# Changing a minibinder against a phosphopantetheine-binding protein

The target is a phosphopantetheine-binding protein from Corynebacterium.

Target sequence: MTAQRDRVAEFVCEILYIDDEDLIDGDDTDLREFGLDSVRFMMLLDALELTGEEGVVQRIFAVPTIRTLVEETCRR

Starting minibinder: SAEEMIKELEELIEKAKKAVMEILRRRASNEKEEKIAKKVVDKHLDKAYEIDLEKIKKNPEEPISWDLNYIILMNMLAAIAEFEEIKAAQ

Computed backbone of the complex, before any changes:
Amino acid sequence: MTAQRDRVAEFVCEILYIDDEDLIDGDDTDLREFGLDSVRFMMLLDALELTGEEGVVQRIFAVPTIRTLVEETCRR
Amino acid sequence: SAEEMIKELEELIEKAKKAVMEILRRRASNEKEEKIAKKVVDKHLDKAYEIDLEKIKKNPEEPISWDLNYIILMNMLAAIAEFEEIKAAQ
Repeated sequence: MTAQRDRVAEFVCEILYIDDEDLIDGDDTDLREFGLDSVRFMMLLDALELTGEEGVVQRIFAVPTIRTLVEETCRR
Repeated sequence: SAEEMIKELEELIEKAKKAVMEILRRRASNEKEEKIAKKVVDKHLDKAYEIDLEKIKKNPEEPISWDLNYIILMNMLAAIAEFEEIKAAQ
């Protein structure tokens, strides 16, 4: 779980060009504040192997945070 | 302005097409499947463009919203799903 969270955060920071310190609300930080758009969202889904799950993507889209991404990657 | 928003949408759609094509090129087994991927990607992202373009025209002073990104994202996923369906039927 911790290792998966760190991996997700690493992808997020790399794709959005931010550091951990930019995540002022930690895992609940709204990633839309850092330029998350459809293209960067797809890059995250591809990196996390979530492109095949429609319900998963809708849940992440509704609450676009590291916490949601971690929860969905752990769920599958 | 509407012109600026339309230009931003066009750029985003082109970036979306490139991103999905990079994904599908890794999944394509040959040149025929790459051509299929191109057609499927263009079809879905051109549809997303038309839907979002109409939304911009109705509200031309608003920046590109999260809702416009949703339409693009869903069509990127639909392109991947259709390509996989066609590939599986081969």

Every structure here is modelled, and every binding outcome is a prediction from those models, not a measurement.

## Y70→R + L73→F

Relative to the starting design, our current lead, this variant greatly reduces predicted binding. Both changes sit in the binder's third helix. R70 still contacts target F61 but loses tyrosine's hydrogen bond to target Q58. F73 touches more target residues than leucine did, yet binder W66 loses target F41, suggesting that the bulkier ring disturbs nearby packing.

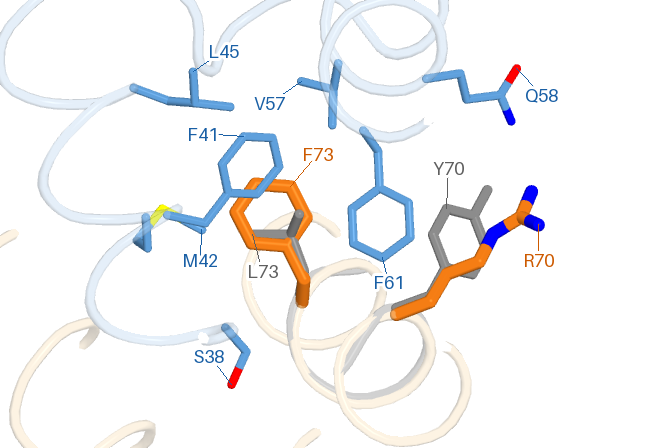
Y70→R + L73→F near target F41, M42, Q58 and F61, with old side chains gray, new ones orange and target residues blue. Only one of the repeated predictions is pictured each time, with dashes for its possible hydrogen bonds; some don't hold up in repeat predictions, and the text doesn't count them.

## I23→A + L73→M

With these changes, binding is likely to be much poorer. In the binder's first helix, I23 rests against target M42 and D46, which alanine cannot reach. M73 picks up target S38, L45 and F61 but gives up V57. Either change could be responsible.

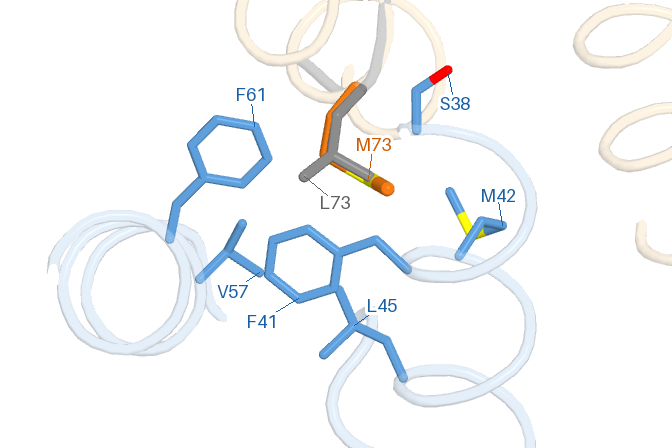
L73→M among target F41, M42, L45, V57 and F61.

## W66→T + L77→Q

On this prediction, binding would be far weaker. Binder W66 spreads across target R32, L36, F41, F61 and P64 and hydrogen-bonds to the F61 backbone; threonine retains only packing against F61. In the same helix, Q77 trades leucine's contacts with target M42 and T51 for a hydrogen bond to the target's E53 backbone. Lost nonpolar burial is a plausible cause.

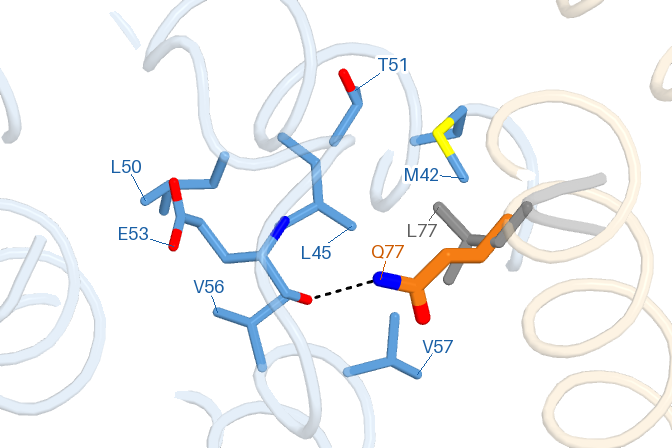
L77→Q near target M42, T51, E53 and V57.

## R26→Y + L77→S

Introducing this pair is expected to weaken binding sharply. Neutral tyrosine cannot replace the salt bridge from R26, in the first helix, to target D46. The small S77 only grazes the target, where leucine lay against M42, T51 and V57.

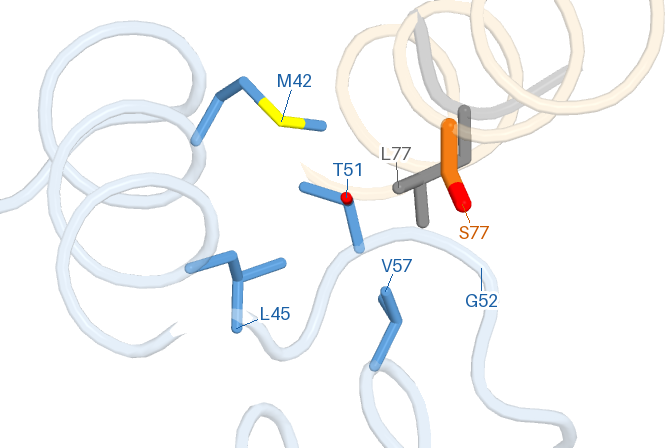
L77→S near target M42, T51, G52 and V57.

## N69→S + L77→F

Predicted affinity goes down steeply. N69, in the third helix, hydrogen-bonds to both the side chain and backbone of target S38; serine loses both bonds and the contact with target D37. F77 keeps leucine's partners and adds target L45, so the contacts point more toward position 69.

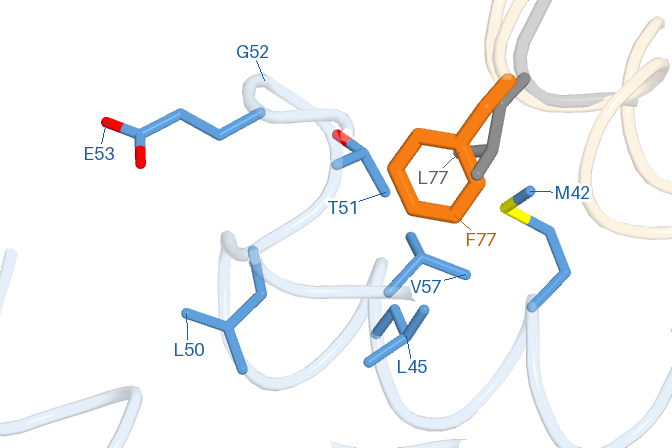
L77→F among target M42, L45, T51 and V57.

## N69→E + L77→A

This variant reduces predicted binding. E69 preserves both hydrogen bonds to target S38, but places a negative charge beside target D37. A77 scarcely reaches target M42 and V57. Binder W66 also loses target P64 and its backbone hydrogen bond, and a new salt bridge from binder R27 to target D46 apparently does not compensate.

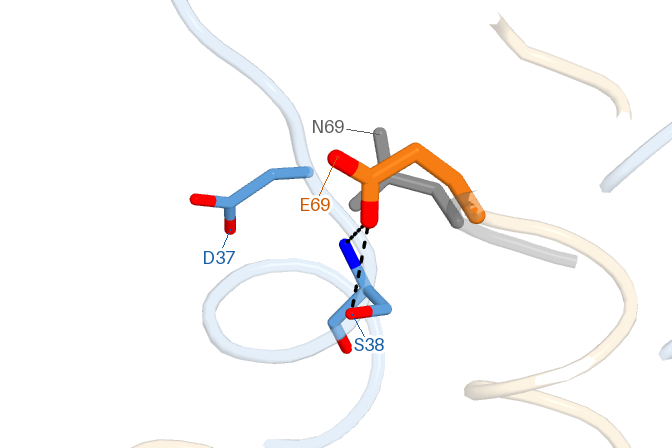
N69→E beside target D37 and S38.

## K35→E + M76→Q

Binding is likely to be much poorer with this pair. Position 35, in the second helix, has no stable target contact before or after. In the third helix, Q76 keeps target M42 but loses S38. A polar amide may suit this spot less than methionine, though the charge reversal at 35 could act indirectly.

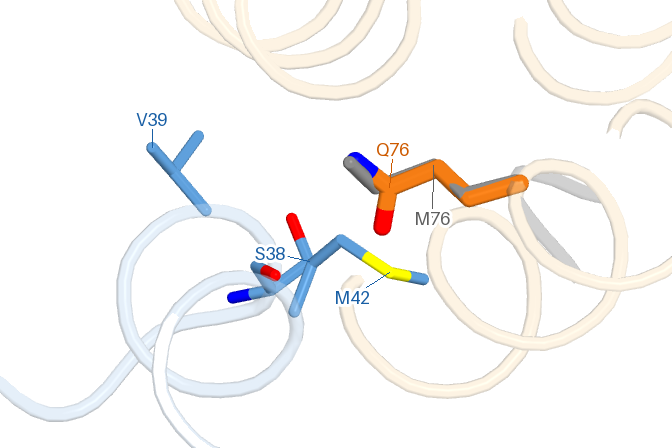
M76→Q near target S38, V39 and M42.

## I23→V + R26→N

The prediction here is far weaker binding. Valine, one carbon smaller than isoleucine, retains target D46 but loses M42. Short, neutral N26 gives up the salt bridge to D46. Both changes loosen the first helix's hold on the target.

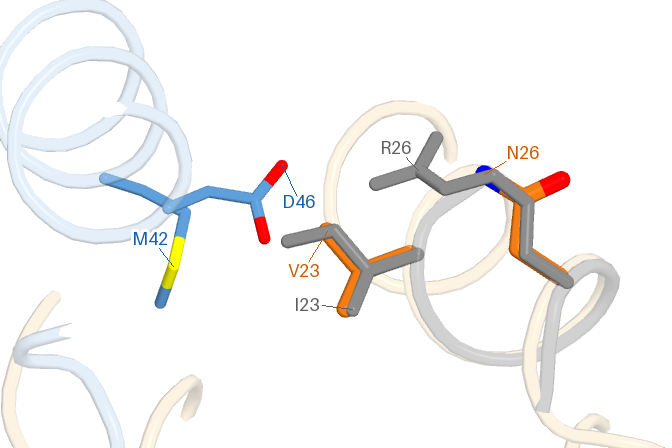
I23→V + R26→N opposite target M42 and D46.

## L12→F + L77→E

Binding is expected to stay about the same, and the current lead stands. In the first helix, F12 settles against target D37 and V39, which leucine only brushed. E77 loses target T51 but keeps M42 and V57 and hydrogen-bonds to the target's G52 backbone. Both changes may be harmless, or a gain may hide a loss.

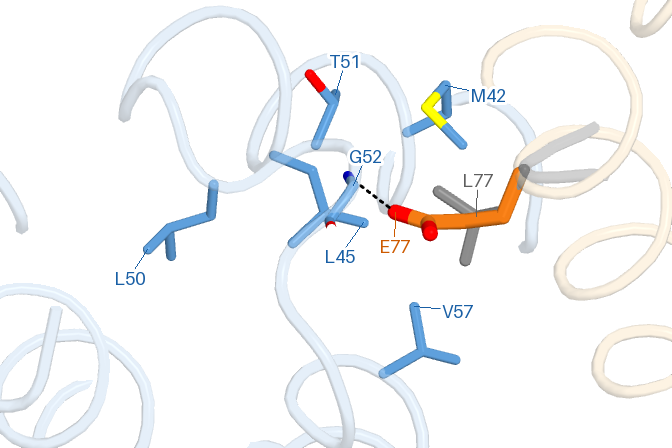
L77→E near target M42, T51, G52 and V57.

## K15→M + W66→G

Predicted affinity falls sharply. M15, in the first helix, makes only glancing contact, much as lysine did. Glycine removes the whole indole ring at 66, leaving a faint touch on target F61. Emptying that broad contact is the likelier cause.

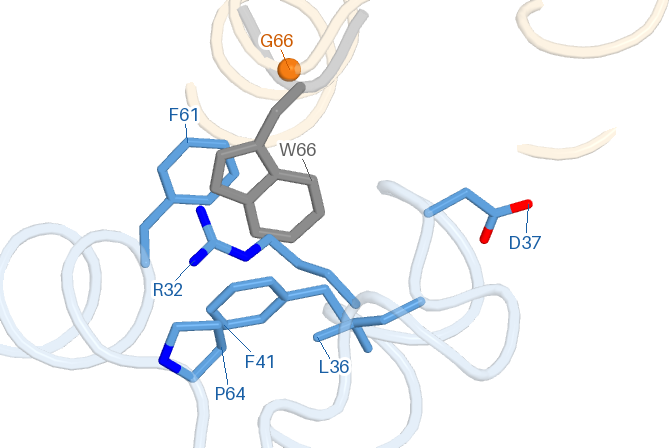
W66→G facing target R32, L36, F41, F61 and P64.

## K15→I + R26→I

This variant greatly reduces predicted binding. I15 sits more firmly on target V39, but I26 has no lasting target contact. Three different replacements of binder R26 have now accompanied large losses, which suggests that its salt bridge to target D46 matters.

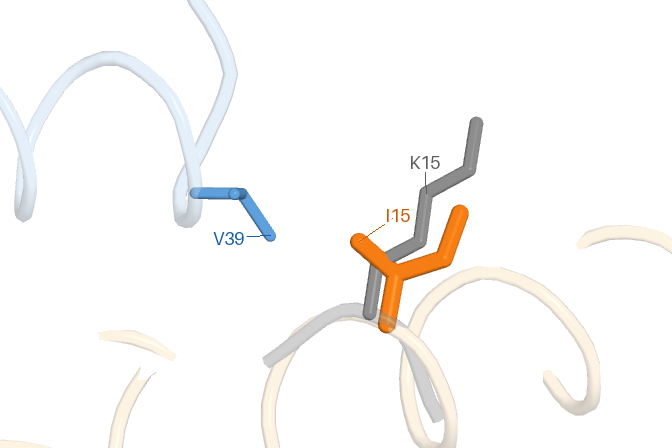
K15→I beside target V39.

## N69→Q + A81→I

With this pair, binding is likely to be better, and the variant becomes the current lead. Q69 keeps both hydrogen bonds to target S38 without placing a charge beside target D37. Farther along the third helix, I81 lightly touches target T51, G52 and E54, which alanine did not.

Elsewhere, binder R27 gains a salt bridge to target D46, and binder L73 and M74 reach target F61 and Q58 respectively, while binder L77 loses target M42. The gain may reflect a small resettling of the interface, and neither change can be credited alone.

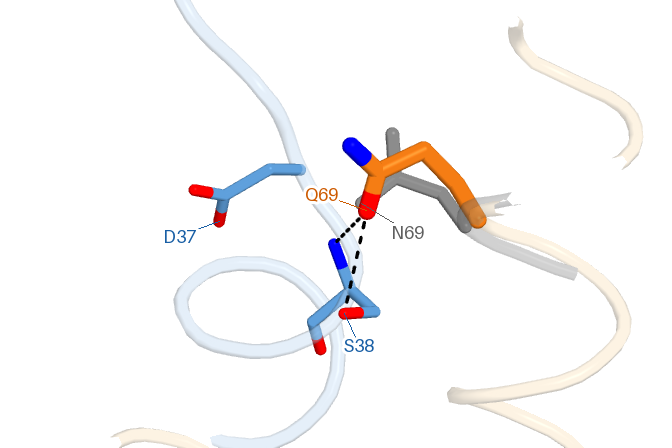
N69→Q beside target D37 and S38.

## A16→M + M74→Y

On this prediction, binding would be far weaker than for the new lead. Binder A16 lies close to target V39, and binder M74 rests on target E54 and Q58. Larger residues might crowd these sites, but the variant has no reliable modelled arrangement on the target, so contacts cannot explain the result.

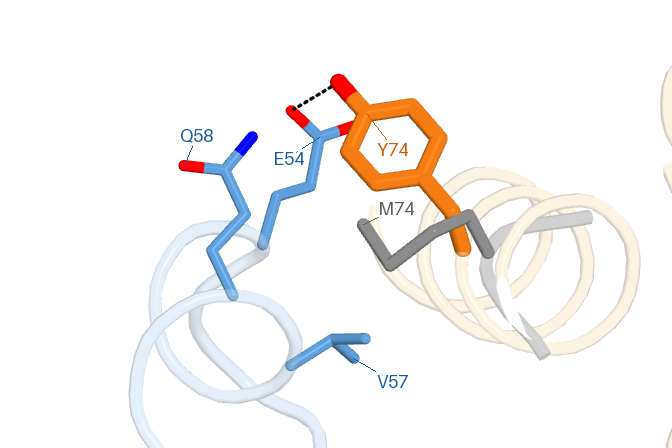
M74→Y near target E54, V57 and Q58.

## K15→R + Y70→G

Introducing these changes is expected to improve binding, and this variant becomes the current lead, retaining Q69 and I81. Where lysine only brushed target V39, R15 lies against it and forms a salt bridge with target D37, although it also approaches the positive target R40.

G70 gives up the hydrogen bond to target Q58 and most contact with F61. The new salt bridge plausibly outweighs that loss, but glycine's own effect is unknown. Tyrosine is evidently dispensable in this setting.

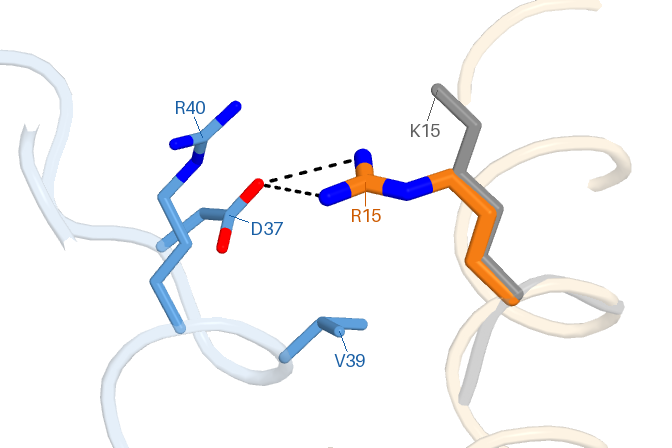
K15→R near target D37, V39 and R40.

## A19→I + L73→M

Predicted affinity goes down. I19, in the first helix, adds packing against target V39 and M43. However, M73 loses target M42 and V57, binder W66 loses target F41, and binder R15 loses target V39. Methionine may fit the nonpolar patch less snugly than leucine, or I19 may displace its neighbors.

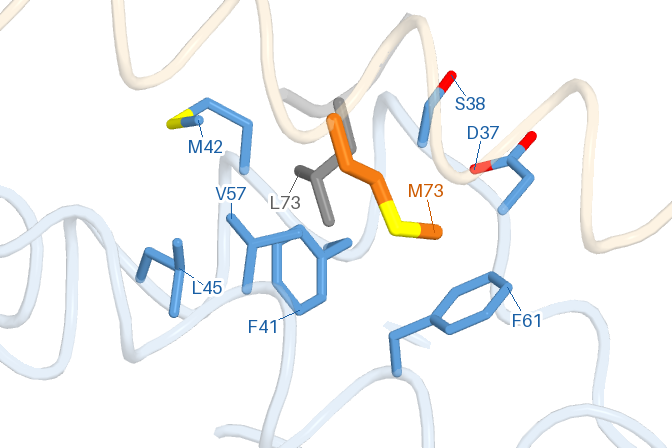
L73→M near target S38, F41, M42 and V57.

## W66→H + L73→F

This variant greatly reduces predicted binding. H66 hydrogen-bonds to target R32 and the F61 backbone, but its smaller ring loses L36, F41 and P64. F73 adds target L45 and F61. As before, extra contacts at 73 do not ensure a better outcome.

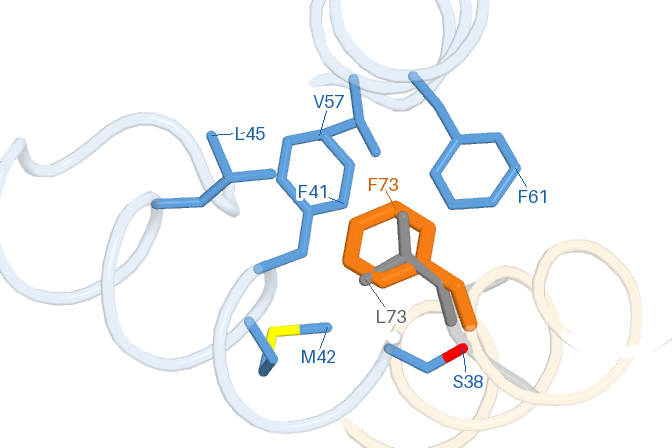
L73→F among target F41, M42, L45, V57 and F61.

## A19→G + I80→E

Binding is likely to be poorer with this pair. G19 loses a light touch on target V39 and may destabilize the first helix. E80, in the third helix, keeps target M42 and T51 and hydrogen-bonds to T51, but binder R27 loses its own bond to that residue. A charge against methionine may also be costly.

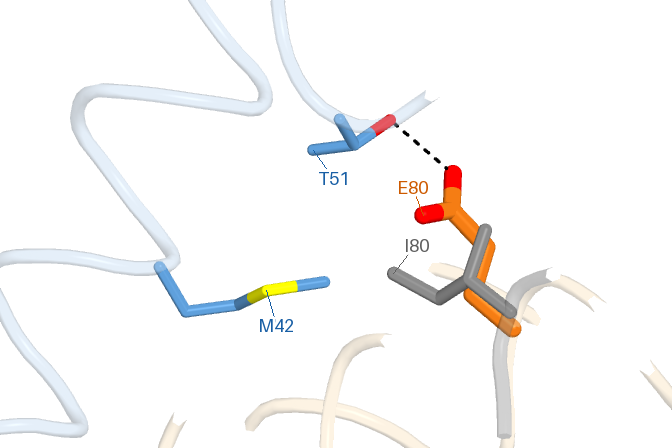
I80→E beside target M42 and T51.

## The final design

The best design carries K15→R + N69→Q + Y70→G + A81→I. It is predicted to bind far better than the start, with a confidently modelled interface.

Final sequence: SAEEMIKELEELIERAKKAVMEILRRRASNEKEEKIAKKVVDKHLDKAYEIDLEKIKKNPEEPISWDLQGIILMNMLAAIIEFEEIKAAQ

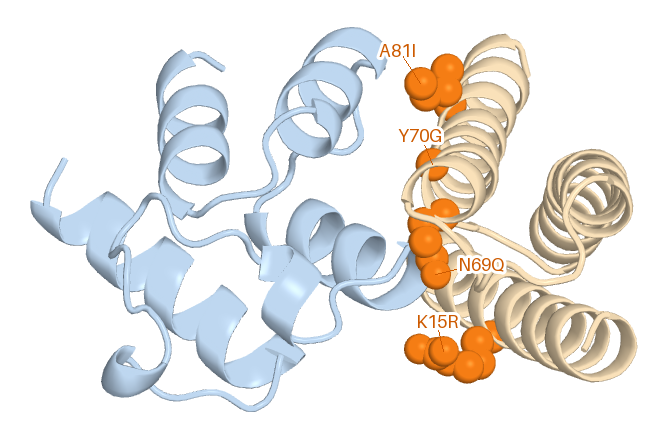
The whole final complex, with the target pale blue, the binder pale orange and side chains differing from the start as orange spheres.

## What this target wants

Because the changes came in pairs, each preference is an inference. The predictions favor nonpolar coverage of target F41, M42, V57 and F61. On the binder, that means a broad tryptophan at 66 and leucine at 73, supported by I23, I72, M74, M76 and I80. Position 77 does best with a medium-sized side chain reaching target V57: leucine, or possibly glutamate alongside F12.

Around this core, the predictions favor binder arginines at 26 and 27 facing target D46, another at 15 facing target D37, and a neutral amide at 69 that hydrogen-bonds to target S38. Position 70 can do without a large side chain.

They argue against shrinking binder W66, I23 or L77, removing the charge at 26, or replacing L73 with phenylalanine or methionine merely to touch more of the target.